The target is a bacterial protein containing an ArsR-type helix-turn-helix domain. The binder, an antibody Fv, sits on a site made up of the target's N-terminal tail, parts of its helices and strands, and a loop rich in charged residues.

Target sequence: MNRVVTNIDDVATILKLLGDKTRLTMMALLDNKNCCVCELVEFFQMSQPAISQHLRKLKDAGLLNETKKAQWVFYSVNKEHEMYSLIQDILAHVPDQQEKLKELEEKGTRILCE

Starting Fv: VH: QVQLQESGPGLVKPSETLSLTCTVSGGSISSSNNAWGWIRQPPGKGLEWIGSIYSSGYTLYNPSLKSRVTISVDTSKNQFSLKMNSMTAADTAVYYCARLGSTPTPGGPFWRPYGFAYWGQGTLVTVSS VL: QSALTQPPSVSGAPGQRVAISCTGSSADIRAYHAIHWYQQLPRTAPKLLIYGDENRLSGVPDRFSGSQSGTSASLVITGLQPEDEADYFCQSFDNSLGAKVFGTGTKVTVL

The predicted pose of the binder on its target:
């Protein structure tokens, strides 16, 4: 038995954050690949302010890492988060995002962030 | 005031299982925002992270060791443990237990871990026939 | 394989400045989280000095500082003192491996 006491309030907090379709899909994407904001704008077909608002909510809960490269910021899932095993369990039920990700790579959107 | 002390055998035969325990004092192992780890250092060489366990039960392992390593917590004894199967001479090292430092997240209620802020003294484990 | 590379050794006279680099094995720094720095005096456990690239822990002398630039991080010791002679390790998290990684280590020698 490796489990220590699980806090119900912490689990509820994660479920509230991931209960939004955009944030749930965003976590599924960022768990496999880092992305800059312009890639997320293209992926979701949403305005940059809307994407940034979702990123802020995830970041403020410690779910994202920011990595700076030159003038660009890249986001990825924080796999050192204490609740990451729950996040993995949730994301195991989310459809694979690889087809849409391939479309972005073919368009060369990452070049705009590099 | 948190203190950590490793305990276990200093000598292990090849192919056998290493079992180490870290006793935590000056704090509760089950407190939120706590994470614990095992790190080893072969004599005269660098540091290698073995794995970490969070108070939530989340456990991370070094991929190169994952197939033979288990980390567990015993809250009743305020201890966490390392088991490593199939020991070889290459596993001879000083083994450290440690606690991660952490800072609160801006939006709460979570914490963001950083480096290993508290370390045990280390215990030499020799693998020899 | 992903690794954090440090120079094997650096040296300086007392009062001088030394710098220790910590560089990812690939040019893609997006594979690493923030860098932490440890000092290991002979026959002792490592001691955390700097976390999150540049945040000095309480009690660490201000002659120790950390910085991050591009694909590397640095630990700088100004006003080098004899007690600074030790091994120094960087450490980060490799997001692609899902693993904590220590650097190769640097021996600082005070001449």
């Amino acid at each position: 038995m490796n489990r220590v006491v699980t806090n119900i309030d912490d689990v509820a907090t994660i479920l509230k954050l991931l209960g939004d379709k955009t944030r749930l899909t965003m976590m599924a994407l960022l768990d496999n690949k880092n992305c800059c904001v312009c890639e997320l704008v293209e992926f979701f077909q949403m305005s940059q302010p809307a994407i940034s608002q979702h990123l802020r909510k995830l970041k403020d809960a410690g779910l994202l890492n920011e990595t700076k490269k030159a003038q660009w910021v890249f986001y990825s899932v924080n796999k050192e988060h204490e609740m990451y095993s729950l996040i993995q369990d949730i994301l195991a039920h989310v459809p694979d995002q690889q087809e849409k990700l391939k479309e972005l790579e073919e368009k060369g959107t990452r070049i705009l962030c590099e | 005031q948190v203190q950590l002390q490793e305990s276990g055998p200093g000598l292990v035969k090849p192919s056998e299982t290493l079992s180490l325990t870290c006793t935590v004092s000056g704090g509760s192992i089950s407190s939120s925002n706590n994470a614990w780890g095992w790190i080893r250092q072969p004599p005269g060489k660098g540091l290698e992270w073995i794995g970490s366990i969070y108070s939530s039960g989340y456990t991370l392992y070094n991929p190169s060791l994952k197939s033979r390593v288990t980390i567990s917590v015993d809250t009743s004894k305020n201890q966490f443990s390392l088991k490593m199967n199939s020991m070889t001479a290459a596993d001879t090292a000083v083994y450290y237990c440690a606690r991660l430092g952490s800072t609160p997240t801006p939006g709460g209620p979570f914490w963001r871990p950083y480096g290993f802020a508290y370390w045990g003294q280390g215990t030499l484990v020799t693998v020899s026939s | 394989q992903s690794a954090l590379t440090q120079p094997p050794s650096v040296s300086g006279a007392p009062g001088q400045r030394v710098a220790i680099s910590c560089t990812g094995s690939s040019a893609d720094i997006r594979a690493y989280h923030a860098i932490h720095w440890y000092q290991q005096l002979p026959r002792t456990a490592p001691k955390l000095l700097i976390y999150g690239d540049e945040n000095r822990l309480s009690g660490v002398p201000d002659r120790f500082s950390g910085s991050q630039s591009g694909t590397s991080a640095s630990l700088v010791i100004t006003g080098l003192q004899p007690e600074d002679e030790a091994d120094y390790f960087c450490q980060s998290f490799d997001n692609s491996l899902g693993a904590k990684v220590f650097g190769t280590g640097t021996k600082v020698t005070v001449l």

Binder residues carry H: for the heavy chain or L: for the light chain, and residues without a prefix belong to the target. Numbering is sequential along each chain and follows no antibody scheme. All structures and binding changes here are computed predictions, not lab measurements.

## Variant 1: H:G107

The replacement is G to L at position H:107 in CDR-H3, where the glycine makes a backbone-to-backbone hydrogen bond with target D60. It yields a binder predicted to grip the target more firmly than the starting design, so it becomes the incumbent, the best design so far and the base for further replacements.

Leucine keeps the hydrogen bond and rests its side chain against D60, while H:P109 picks up D10. The likely benefit is added packing where glycine has no side chain to offer.

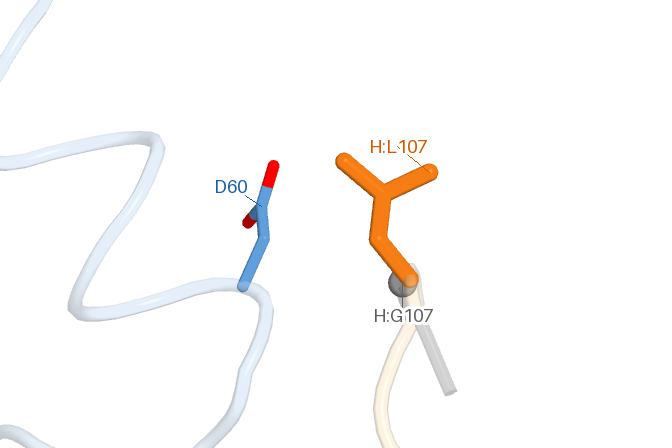
G to L at H:107 beside target D60, with the old side chain in gray, the new one in orange and the target in blue. Dashes in these pictures mark polar contacts in a single prediction; the text goes by what most predictions agree on, which may be fewer bonds.

## Variant 2: L:N95

N to R at position L:95 changes a CDR-L3 residue that hydrogen bonds to S76, lies against K79 and bonds to that lysine through its own backbone. This variant is predicted to bind far less avidly than the incumbent and is dropped.

The complex cannot be modelled with confidence, so there are no new contacts to interpret. Plausibly, a long cation fits poorly in a small polar spot beside a lysine.

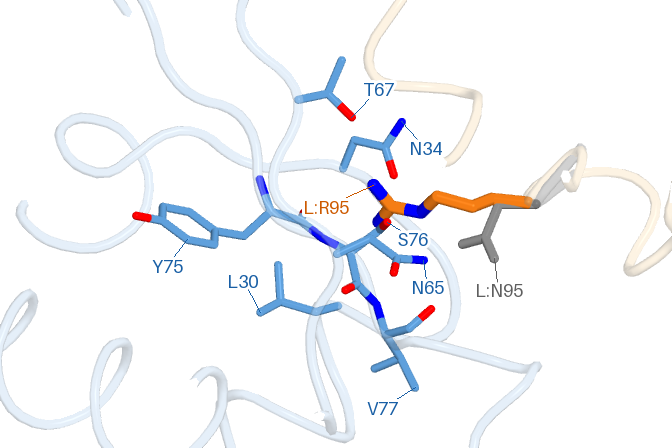
N to R at L:95, overlaid on the earlier design's pose, with target N65, T67, S76 and V77.

## Variant 3: H:R112

R to Y at position H:112 replaces the CDR-H3 arginine that hydrogen bonds to N65 and the L64 backbone. Carrying it, the binder is expected to attach less firmly, and the incumbent stays.

Tyrosine instead bonds to the K59 backbone and leans on G62, and H:S56 loses its backbone pairing with V5. A rigid ring with a hydroxyl probably cannot stand in for arginine's flexible reach and spread of donors.

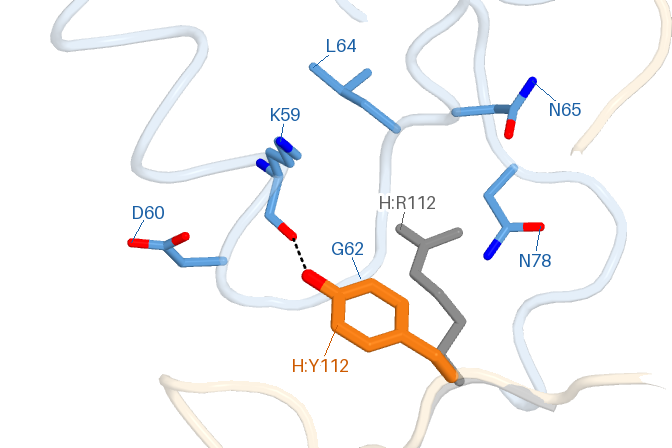
R to Y at H:112 among target K59, G62, L64 and N65.

## Variant 4: H:S32 and L:K100

This variant combines S to R at position H:32 in CDR-H1 with K to R at position L:100 in CDR-L3. The serine has no lasting target contact, and the lysine forms a salt bridge with E80. Predicted affinity rises above the incumbent's, and both replacements are carried forward.

H:R32 forms salt bridges with D10 and E82, while L:R100 preserves the one with E80. The new charge pairing is the tempting explanation, but this variant cannot divide the credit.

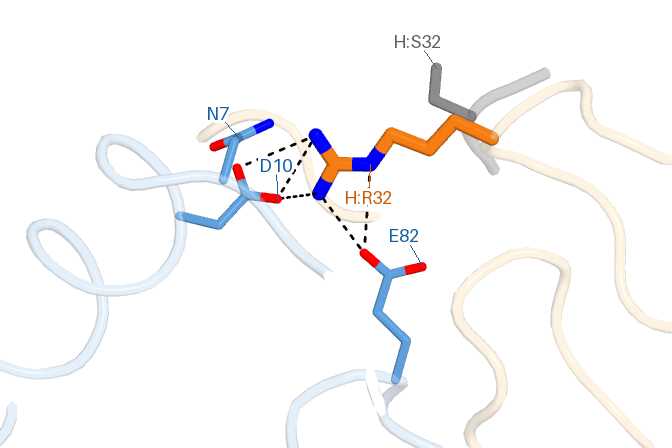
S to R at H:32 with target N7, D10 and E82.

## Variant 5: L:H33

H to E at position L:33 alters a CDR-L1 histidine that rests against N65. In the modelled complex, the variant binds more favorably than the incumbent and takes its place.

Glutamate keeps that packing and hydrogen bonds to N65 and S76. On the heavy chain, H:S55 and H:S56 gain bonds to E82, although H:Y58 loses contact with H81 and E82. A carboxylate probably suits this spot because the target's amide and hydroxyl can both donate to it.

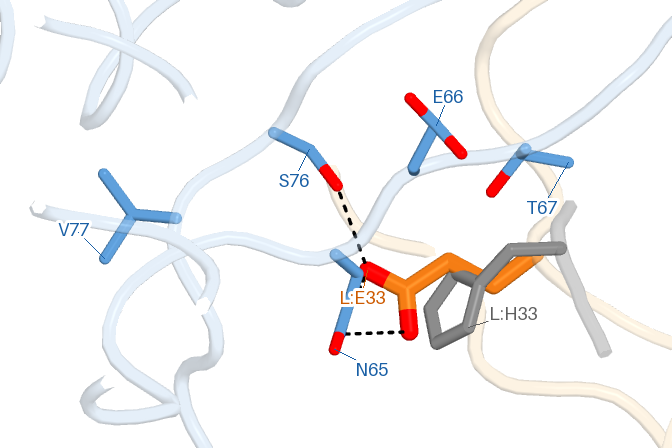
H to E at L:33 near target N65, T67 and S76.

## Variant 6: H:R32

R to D at position H:32 reverses the charge of the residue bridging D10 and E82. The prediction is impaired binding relative to the incumbent, so arginine stays.

Aspartate finds no stable partner, and the bond from H:S55 to E82 also goes. This fits an acidic patch that attracts a cation and repels another carboxylate.

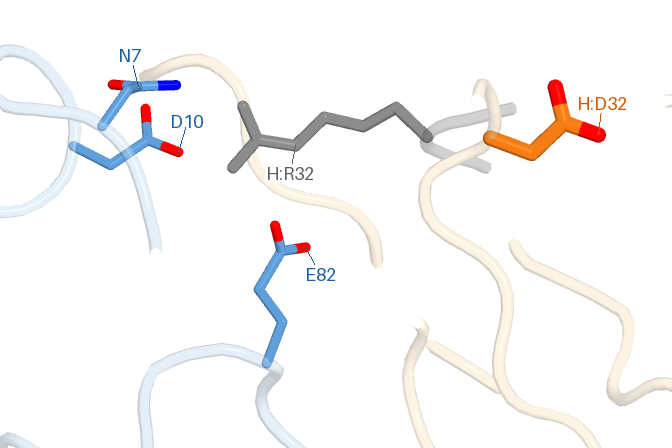
R to D at H:32 with target N7, D10 and E82.

## Variant 7: L:F93

F to H at position L:93 swaps the CDR-L3 ring that lies against K79 and E80. The resulting binder is predicted to hold the target less firmly than the incumbent and is set aside.

Histidine touches E80 but no longer K79, and H:S55 and H:S56 lose their bonds to E82. The larger, nonpolar phenyl ring probably covers the aliphatic stems of K79 and E80 better.

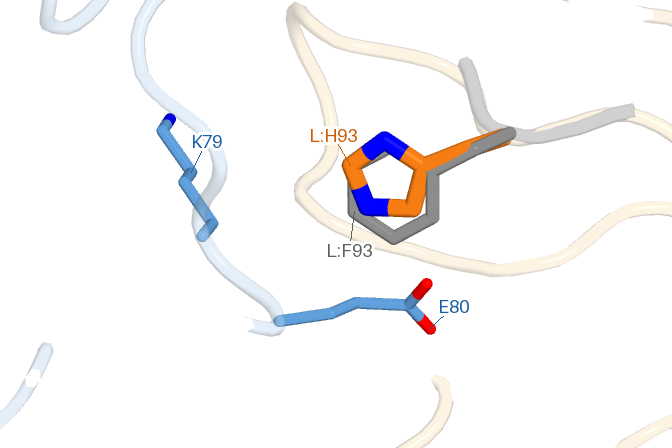
F to H at L:93 next to target K79 and E80.

## Variant 8: H:G57 and H:P106

Here G to D at position H:57 in CDR-H2 joins P to H at position H:106 in CDR-H3. The glycine only grazes N2, R3 and V4, and the proline sits against D60. The variant is expected to bind about as well as the incumbent, which is retained.

H:D57 forms a salt bridge with R3, bonds to its backbone and touches N2. H:H106 stays against D60 and adds a backbone hydrogen bond to it. H:S56, however, loses its pairing with V5, which may offset these gains.

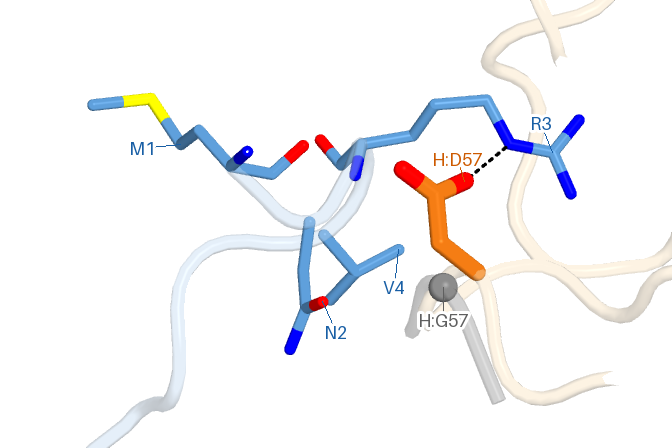
G to D at H:57 alongside target M1, N2, R3 and V4.

## Variant 9: L:I29

I to V at position L:29 trims a CDR-L1 side chain that just brushes K69. With valine, the binder is expected to attach as firmly as the incumbent, and the replacement is not adopted.

Valine makes no consistent target contact, which suggests that the touch on K69 contributes little.

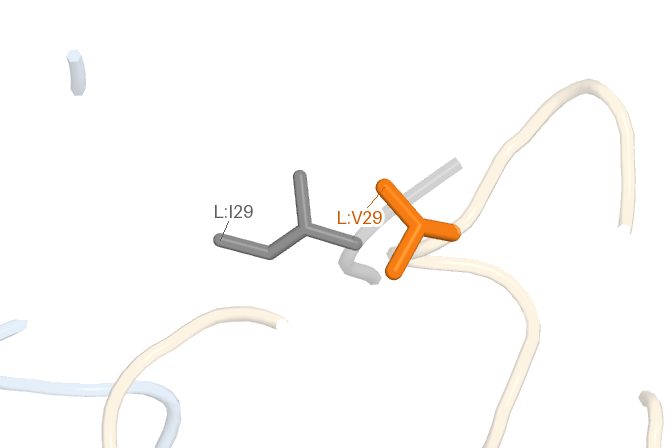
I to V at L:29, with no target residue near enough to draw.

## Variant 10: H:G57 and L:A34

G to D at position H:57 returns, now with A to S at position L:34 in CDR-L1. The glycine skims N2, R3 and V4, and the alanine hardly reaches T67. Computed affinity stays about level with the incumbent's, and neither replacement is kept.

H:D57 again pairs with R3, this time also touching V4, while L:S34 only grazes E66 and T67. The bond between H:S56 and V5 disappears again, so the aspartate may simply trade one hold on the tail for another.

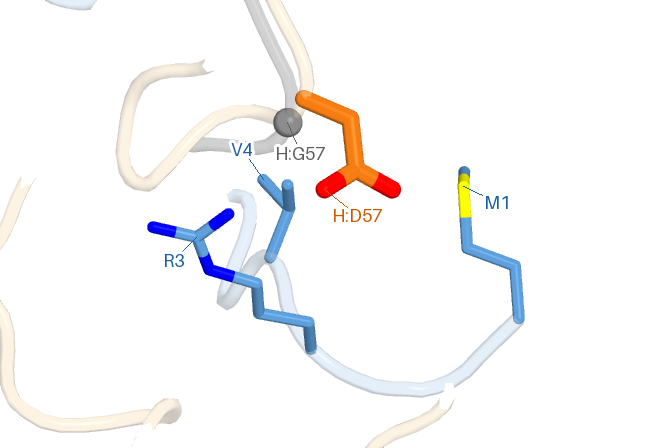
G to D at H:57 with target M1, R3 and V4.

## Variant 11: H:R32 and H:Y54

R to N at position H:32 comes with Y to R at position H:54 in CDR-H2. The outgoing arginine bridges D10 and E82, while the tyrosine bonds to E80 and lies across E80 and E82. In the modelled complex, this variant binds far less favorably than the incumbent and is discarded.

H:N32 has no steady partner. H:R54 bonds to the E80 backbone and touches E82, yet forms no salt bridge, and H:S55 and H:S56 lose hydrogen bonds. Positive charge apparently needs the right placement, though either replacement could account for much of the drop.

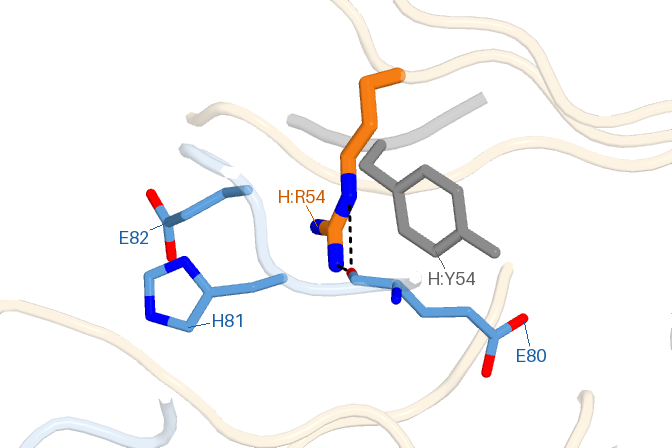
Y to R at H:54 by target E80, H81 and E82.

## Variant 12: H:R32 and H:Y58

R to Q at position H:32 is paired with Y to N at position H:58 in CDR-H2. The arginine engages D10 and E82, and the tyrosine bonds to the K79 backbone while contacting E80, Y84 and S85. Binding is predicted to be impaired, leaving the incumbent in place.

H:Q32 manages a hydrogen bond to D10 but no salt bridge, and H:N58 scarcely reaches E82, Y84 and S85. Lost charge pairing and lost aromatic packing may both contribute.

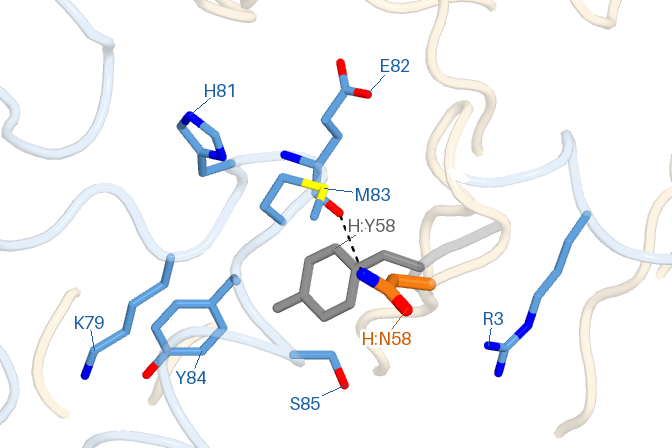
Y to N at H:58 near target K79, E82, Y84 and S85.

## Variant 13: H:S55 and L:F93

The replacements are S to K at position H:55 in CDR-H2 and F to R at position L:93. The serine hydrogen bonds to E82, and the phenylalanine covers K79 and E80. Together they give a binder predicted to grip less firmly than the incumbent, so neither is kept.

H:K55 merely rests against E82. L:R93 gains a salt bridge with E80 but, like histidine, misses K79. Matching the loop's acidic charge seems not to make up for the lost fit, although the two effects cannot be separated.

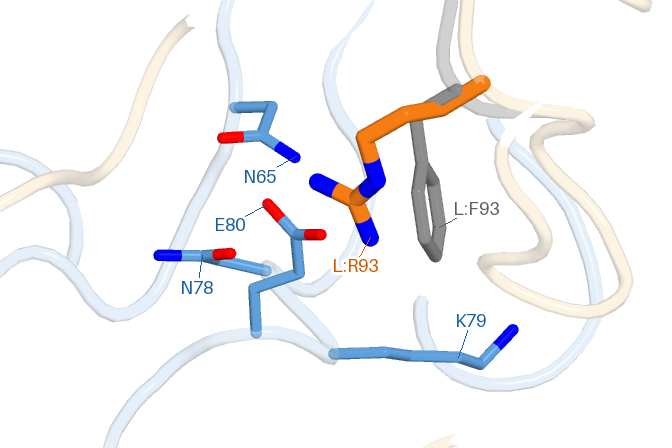
F to R at L:93 with target N65, N78, K79 and E80.

## Variant 14: H:F110

F to G at position H:110 removes a CDR-H3 ring that sits among D10, I14, H81, E82 and M83. The variant is predicted to bind less avidly than the incumbent, which stands.

Glycine makes only a backbone hydrogen bond with A61. That probably cannot compensate for vacating a partly hydrophobic pocket between helix and loop.

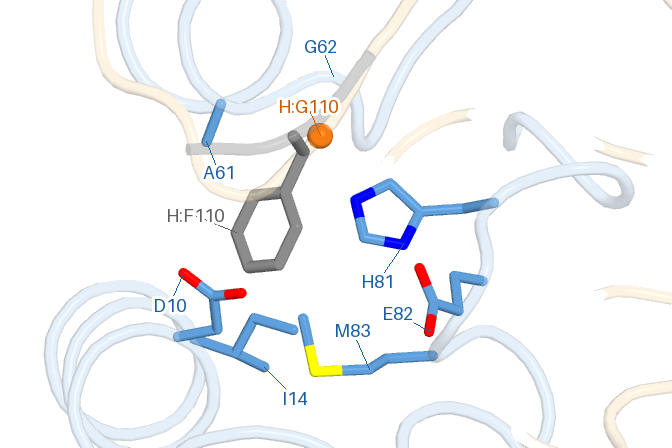
F to G at H:110 amid target D10, I14, A61, H81, E82 and M83.

## The best design and what the target favors

The best design overall is variant 5, predicted to bind far more strongly than the start. It carries S to R at H:32, G to L at H:107, H to E at L:33 and K to R at L:100.

Final Fv: VH: QVQLQESGPGLVKPSETLSLTCTVSGGSISSRNNAWGWIRQPPGKGLEWIGSIYSSGYTLYNPSLKSRVTISVDTSKNQFSLKMNSMTAADTAVYYCARLGSTPTPLGPFWRPYGFAYWGQGTLVTVSS VL: QSALTQPPSVSGAPGQRVAISCTGSSADIRAYEAIHWYQQLPRTAPKLLIYGDENRLSGVPDRFSGSQSGTSASLVITGLQPEDEADYFCQSFDNSLGARVFGTGTKVTVL

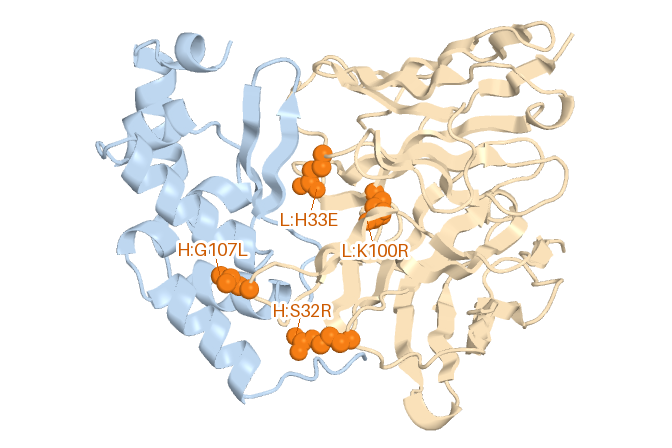
The whole final complex, with the target in pale blue, the binder in pale orange and side chains that differ from the start as orange spheres.

The predictions favor a binder built around the target's K79 to E82 loop. Arginine at H:32 pairs with D10 and E82, and a cation at L:100 pairs with E80. Despite its charge, this loop also favors aromatic packing: phenylalanine at H:110 and L:93 and, judging only from paired replacements, tyrosine at H:54 and H:58.

Along the strands, the predictions favor well-placed hydrogen bonds from arginine at H:112, glutamate at L:33 and asparagine at L:95. Leucine at H:107 adds packing on D60. The replacements tried at H:57, H:106, L:29 and L:34 make little net difference.

The predictions argue against an acid at H:32, against stripping out the aromatic rings, and especially against arginine at L:95. They also give no support to adding cations just because glutamates are nearby: the variants that put one at H:54, or at H:55 and L:93, displace existing contacts and are predicted to bind more weakly.